The target was Caspase recruitment domain-containing protein 17 isoform X1, from Colubridae.

Target sequence: MADKKLGEVRTEFIKRVNKTIIKQLLDELLCVGIMSDEEVEEVNVTDKTQDQARILIDNVRKKGPEASRRFIVFLLDRNAFLAEQLDLQAFTAVMLNLLGSACQKFRKSLT

Starting nanobody, numbered sequentially along the chain: QVQLQESGGGLVQAGGSLRLSCAASGRTDSVIIMGWFRQAPGKEREFVAAVFLRSGLTYNADSVKGRFTISRDNAKNTVSLQMNSLKPEDTAVYYCAALDLGYGSREFYVYWGQGTQVTVSS

Co-folded model of the target and the binder:
């Protein structure tokens, strides 16, 4: 489960993340509707980077596995170094099990 | 919308090699993962390999680790699967898949190719 995986990597994420990665995550999560403007502002008004990281990862974890998958996919897509340090590559097989459950409007046999 | 076209399937003897290709077309700017699945007769579709298109990270299923290599060519919107040391149990229809971010939605979208047959004879 993606939210359990975020719980496992929480300490390392907080330790290793920087403000640039936090900003990128906030932009992505706002764009896809996982975080609200109010939730993003709660992170932005927090001074220390590590406290921003705590608020961010805990907000996403509490929203469950779908939100947590988006967070993990973003890191794997955008920041290979951090994703490897958090051992997120091994989670890829779990995420790919979800390909069969995603809404599919344009299967090859139907186009 | 994203369209996927596989090529490179065929008949090969055990121990041999084969290279599959998948070309993506359409609106591919939010596609973030491409990969391969396979389905043998009477079995469920199973994951084979995937590559994250921006980072280049790859992941292979344990059953093909060390034998199959996925690679990307972003200039051509193409991924390839190099399949070495083929075994009869690798016989299946191989499907290309693409995972799209689905901007404005919490759901990912998945696109599938038509599939290409790989047959490994003993």

All structures and binding outcomes here were computed rather than measured, with each verdict resting on an assessment of the predicted interface.

## Mutant 1: R54Y/Y59R/V110W

Changing the binder by R54Y/Y59R/V110W was predicted to be damaging, so the starting sequence remained the working design. In CDR2, R54 had formed a salt bridge with target D77, and Y59 had rested on target Q89, A90 and A93. In CDR3, V110 had touched target L99. The mutant could not be placed reliably on the target, and no single change could be blamed.

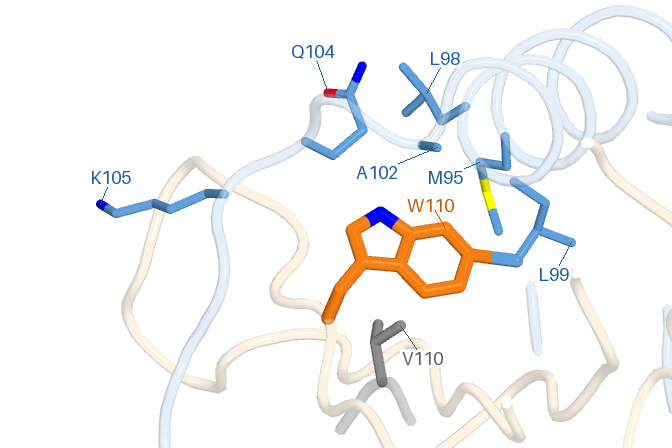
V110W is shown near target M95, L98, L99 and A102, with the old side chain gray, the new one orange and target residues blue. These views use one predicted model apiece and draw its polar contacts as dashes; the text counts only contacts that most of the models share.

## Mutant 2: L101F

L101F in CDR3 was predicted to be tolerated, without benefit, and was not kept. Both residues made a backbone hydrogen bond to target R70. The phenylalanine also lay against target R70 and V73, but this extra packing, accompanied by gains and losses elsewhere, brought no net improvement.

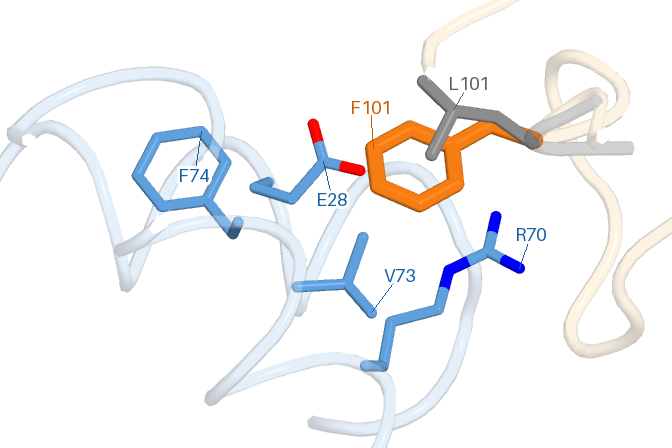
L101F is shown with target E28, R70, V73 and F74.

## Mutant 3: R54Y

On its own, R54Y was predicted to be damaging and was dropped. The arginine had contacted target D77 and R78, whereas the tyrosine mutant had no dependable binding geometry. The salt bridge to D77 probably outweighed any repulsion from R78. This change could account for the first mutant's result, leaving Y59R and V110W unresolved.

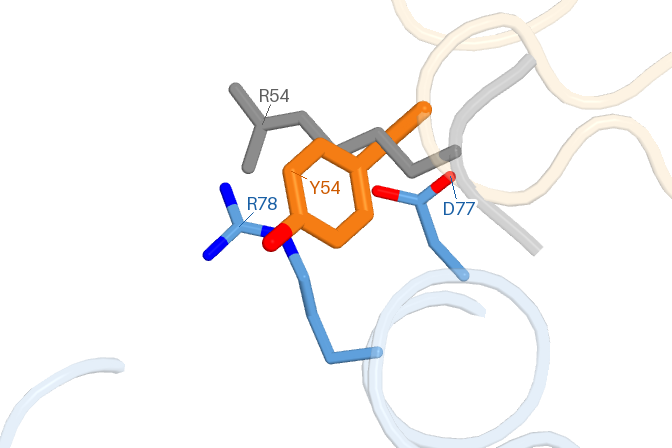
R54Y is shown beside target D77 and R78.

## Mutant 4: S55R/L57F/R106K

The combination S55R/L57F/R106K was predicted to be damaging and was set aside. In CDR2, S55 had hydrogen-bonded to the backbone of target L76 and D77, while L57 had covered target L76, A80, E84 and Q89. In CDR3, R106 had touched target I34. Larger side chains may have crowded CDR2, but without a reliable model of the complex, the cause stayed uncertain.

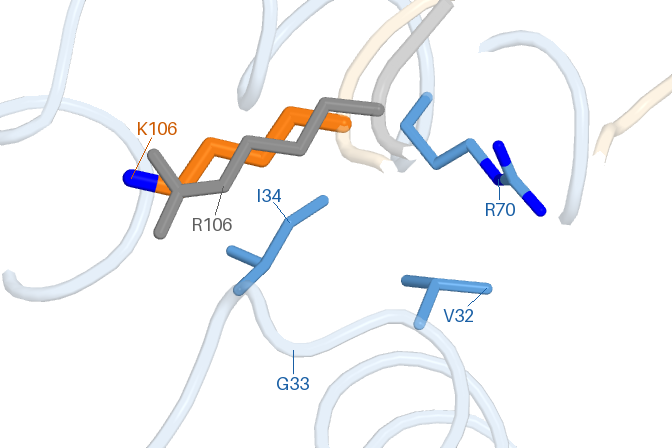
R106K is shown with target V32, G33, I34 and R70.

## Mutant 5: V110L

V110L was predicted to be advantageous, and this mutant became the working design. Valine had reached only target L99, while leucine reached target G100 too. The longer hydrophobic side chain probably covered this helix better, since glycine leaves room for a close approach. The gain came even though binder L99 lost its contact with target L99.

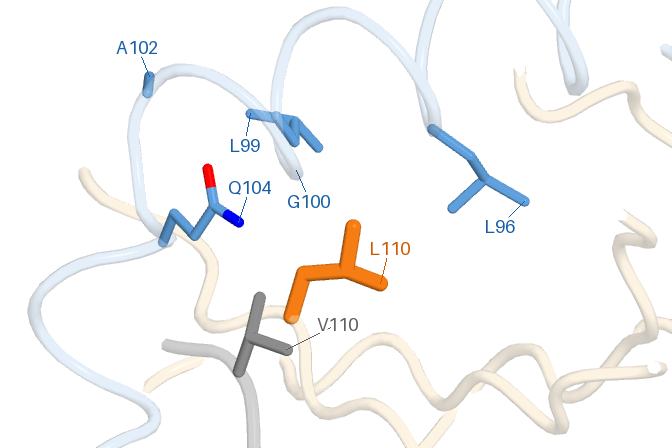
V110L is shown against target L96, L99 and G100.

## Mutant 6: I32S

The CDR1 change I32S was predicted to be tolerated, and the working design stayed as it was. Isoleucine had packed against target V73 and D77, whereas serine hydrogen-bonded to D77. Binder R54 also gained a backbone hydrogen bond to that aspartate. The polar contacts seemed roughly to repay the lost packing.

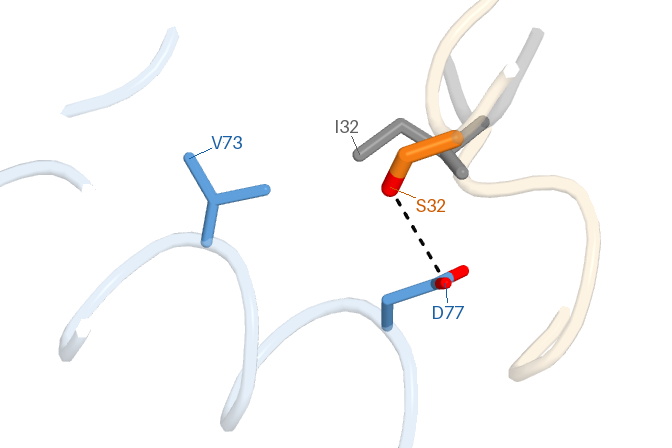
I32S is shown with target V73 and D77.

## Mutant 7: L101S

Predicted to be advantageous, L101S was carried forward alongside V110L. The backbone hydrogen bond to target R70 survived, and binder Y109 gained a contact with target R107. Position 101 appeared to act through its main chain, so a small polar residue may have suited it better than leucine or phenylalanine.

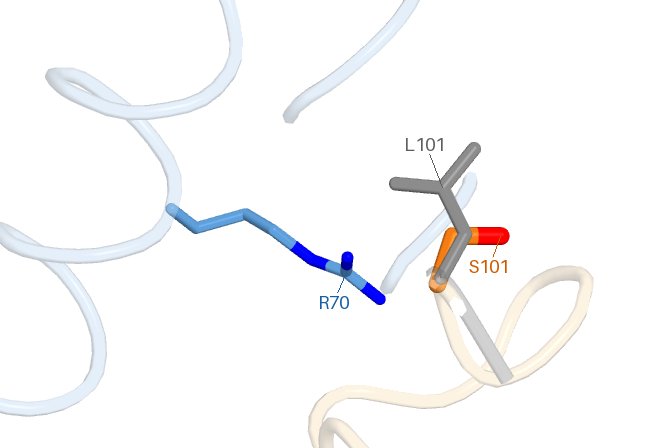
L101S is shown beside target R70.

## Mutant 8: S105R

S105R in CDR3 was predicted to be neutral and was not adopted. Serine had made a backbone hydrogen bond to target R70, but arginine only grazed target V32 and R70. Binder Y109 also lost its contact with target R107. The contacts did not explain why these losses cost so little.

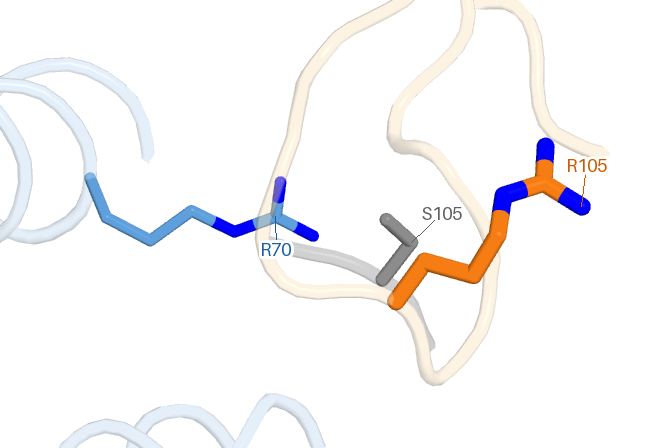
S105R is shown next to target R70.

## Mutant 9: I32S/L53W/L110F

Together, I32S/L53W/L110F were predicted to be advantageous, and all three entered the working design. Binder S32 only brushed target V73 and D77, where isoleucine had leaned on D77. In CDR2, L53 had made no consistent contact, but W53 formed a backbone hydrogen bond to target D77, as did binder R54.

In the preceding working design, L110 had touched just target L99. F110 also covered target G100, where binder framework residue W112 joined it. Either region could have supplied the benefit, as neither L53W nor L110F was tested alone.

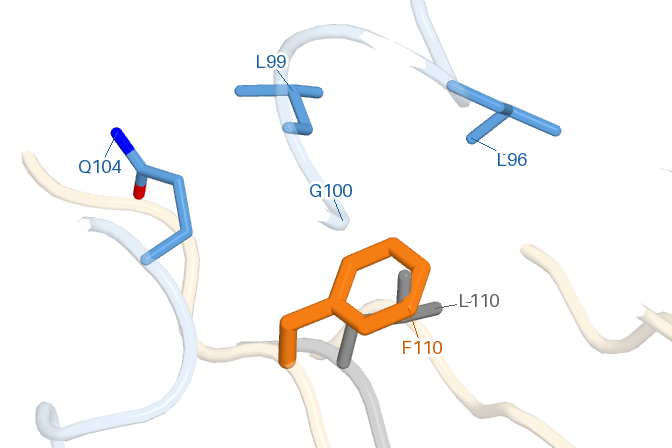
L110F is shown with target L96, L99, G100 and Q104.

## Mutant 10: F108I

F108I in CDR3 was predicted to be severely damaging and was rejected. The phenylalanine had spanned target R69, R70, V73 and L99, linking two helices, while isoleucine retained only R70. A shorter side chain branching near the backbone probably could not fill the space occupied by the flat ring.

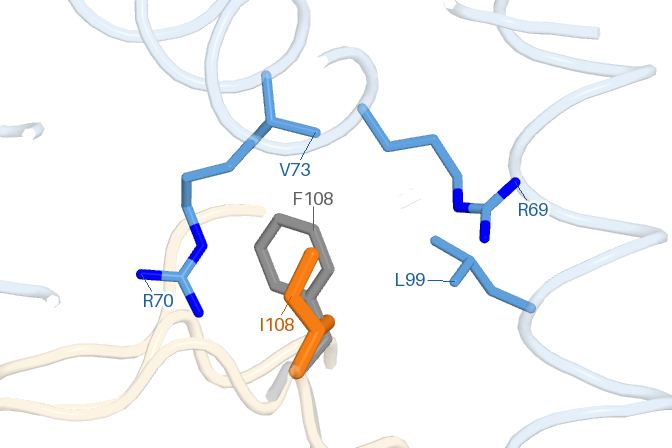
F108I is shown among target R69, R70, V73 and L99.

## Mutant 11: F108L

At the same position, F108L was predicted to be damaging, though less so than F108I, and phenylalanine stayed. Leucine held on to target R69, R70 and V73 but missed target L99, and several contacts shifted elsewhere. The series suggested that hydrophobicity alone was insufficient and that reaching across to the second helix mattered.

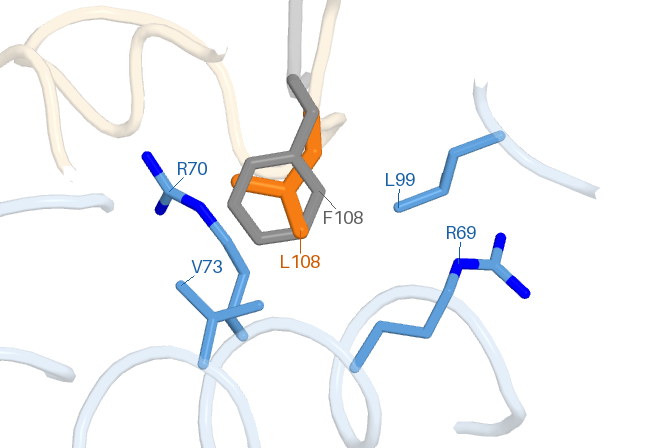
F108L is shown among target R69, R70, V73 and L99.

## Mutant 12: F52Y

The CDR2 change F52Y was predicted to be advantageous and joined the working design. Tyrosine preserved the ring's packing against target L76, D77 and T92 and added a hydrogen bond to T92. Elsewhere, binder F47 gained contact with target T92, and binder L99 with target L96. The benefit plausibly came from a hydroxyl finding a polar partner at no cost in packing.

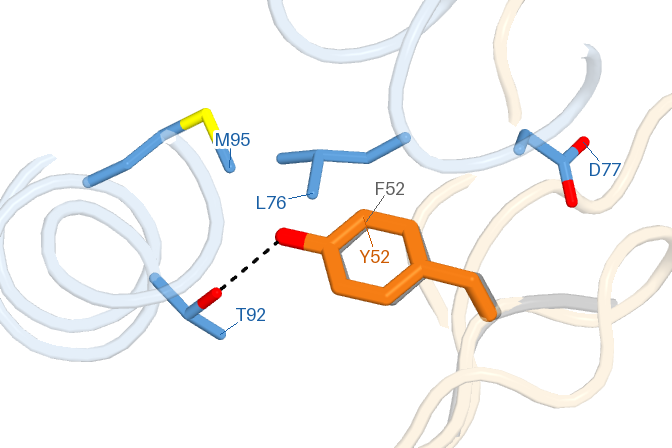
F52Y is shown with target L76, D77, T92 and M95.

## Mutant 13: R106I

R106I was predicted to be tolerated but was not carried forward. Like arginine, isoleucine lay against target I34 and shared a main-chain hydrogen bond with target V32. It added contact with target E66 and a backbone hydrogen bond to target R70, without a clear gain. The positive charge seemed dispensable here.

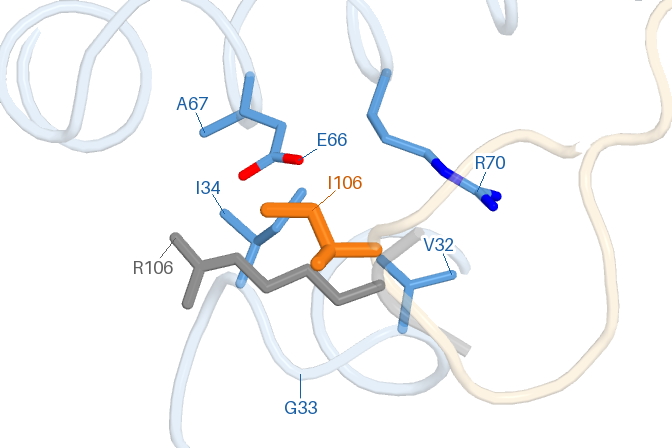
R106I is shown near target V32, I34, E66 and R70.

## Mutant 14: R106P

The prediction for R106P was neutral, and the working design kept its arginine. Proline still touched target I34 but lost the main-chain bond to target V32, possibly because it lacks an amide hydrogen. A new backbone hydrogen bond to target R70 may have compensated.

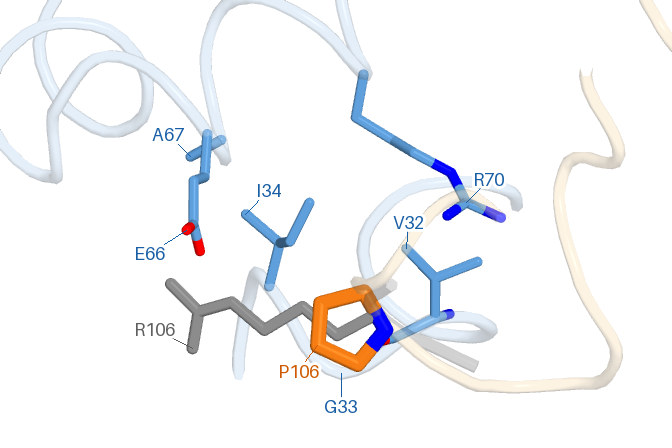
R106P is shown near target V32, I34, E66 and R70.

## Mutant 15: L57H

L57H was predicted to be strongly damaging, so leucine was retained. Histidine kept the contacts with target A80 and E84 and even hydrogen-bonded to the A80 backbone, but it lost target L76. Binder F47 also lost contact with target T92. The new polar bond apparently could not replace hydrophobic cover over target L76.

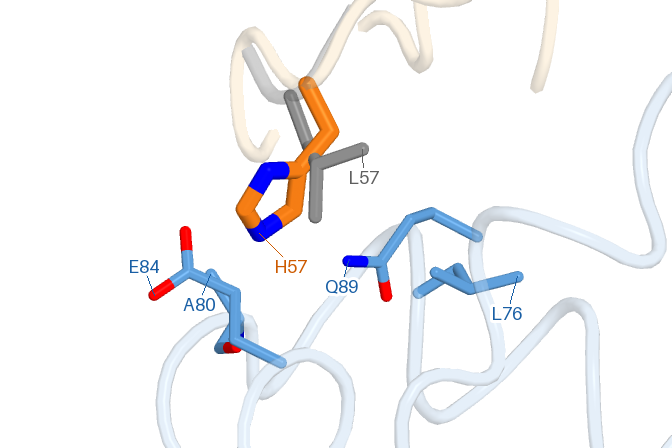
L57H is shown with target L76, A80, E84 and Q89.

## Mutant 16: G102A

In CDR3, G102A was predicted to be tolerated and was left out of the working design. Glycine and alanine each made only glancing contact with target R70, so the added methyl group seemed to have little to clash with or bury.

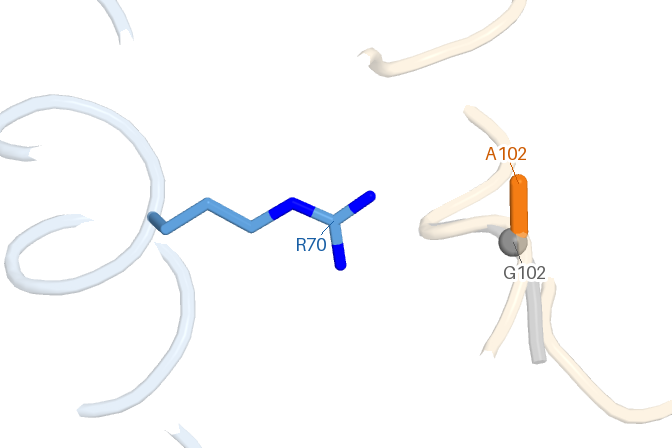
G102A is shown beside target R70.

## Mutant 17: Y52H

Y52H was predicted to be highly damaging and was discarded. Histidine kept the hydrogen bond to target T92 and the packing on target L76 and T92, but no longer touched target D77. Binder F47 and Y59 lost target T92, and binder L57 lost target L76. The hydrogen bond alone thus seemed insufficient, and the larger ring of tyrosine or phenylalanine probably supported the surrounding packing.

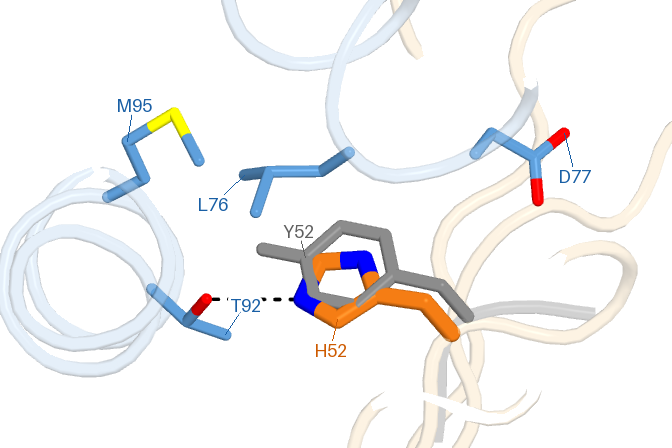
Y52H is shown with target L76, D77, T92 and M95.

## The final design

Mutant 12 was the best design overall, differing from the start by I32S/F52Y/L53W/L101S/V110F. Together these changes were predicted to be strongly advantageous, and the interface was modelled with confidence.

Final sequence: QVQLQESGGGLVQAGGSLRLSCAASGRTDSVSIMGWFRQAPGKEREFVAAVYWRSGLTYNADSVKGRFTISRDNAKNTVSLQMNSLKPEDTAVYYCAALDSGYGSREFYFYWGQGTQVTVSS

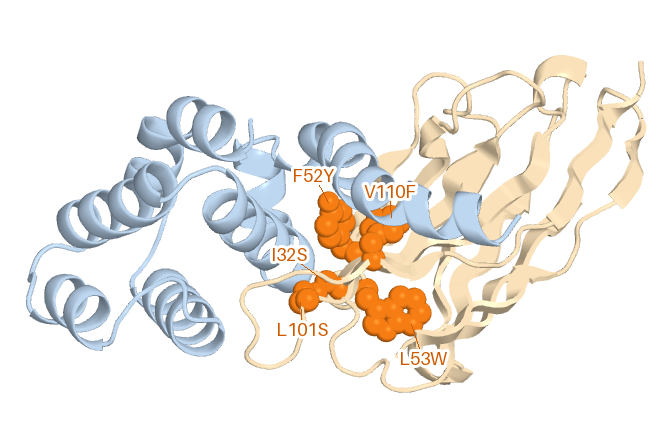
The whole final complex is shown with the target pale blue, the binder pale orange and the side chains that differ from the start as orange spheres.

## What this target wanted from a binder

Around target L76, D77 and T92, the predictions favored a CDR2 that combined packing with well-placed polar groups: tyrosine at binder position 52, arginine at 54 for the salt bridge, and leucine at 57. Binder W53 and S55 added hydrogen bonds involving the backbone, although their separate value was not established.

In CDR3, the predictions favored phenylalanine at 108, bridging target V73 and L99, and a hydrophobic residue larger than valine at 110, over target L99 and G100. Leucine at 110 helped on its own, while phenylalanine was tested only in combination. Serine was preferred at binder position 101, whose backbone bonded to target R70. Binder framework residues F37 and F47 covered target L96 but were never varied, and binder positions 32, 102, 105 and 106 accepted the single changes tried.

The predictions argued against replacing binder F108 with isoleucine or leucine, giving up the R54 salt bridge, or putting histidine at binder position 52 or 57, where a hydrogen bond did not appear to make up for lost packing.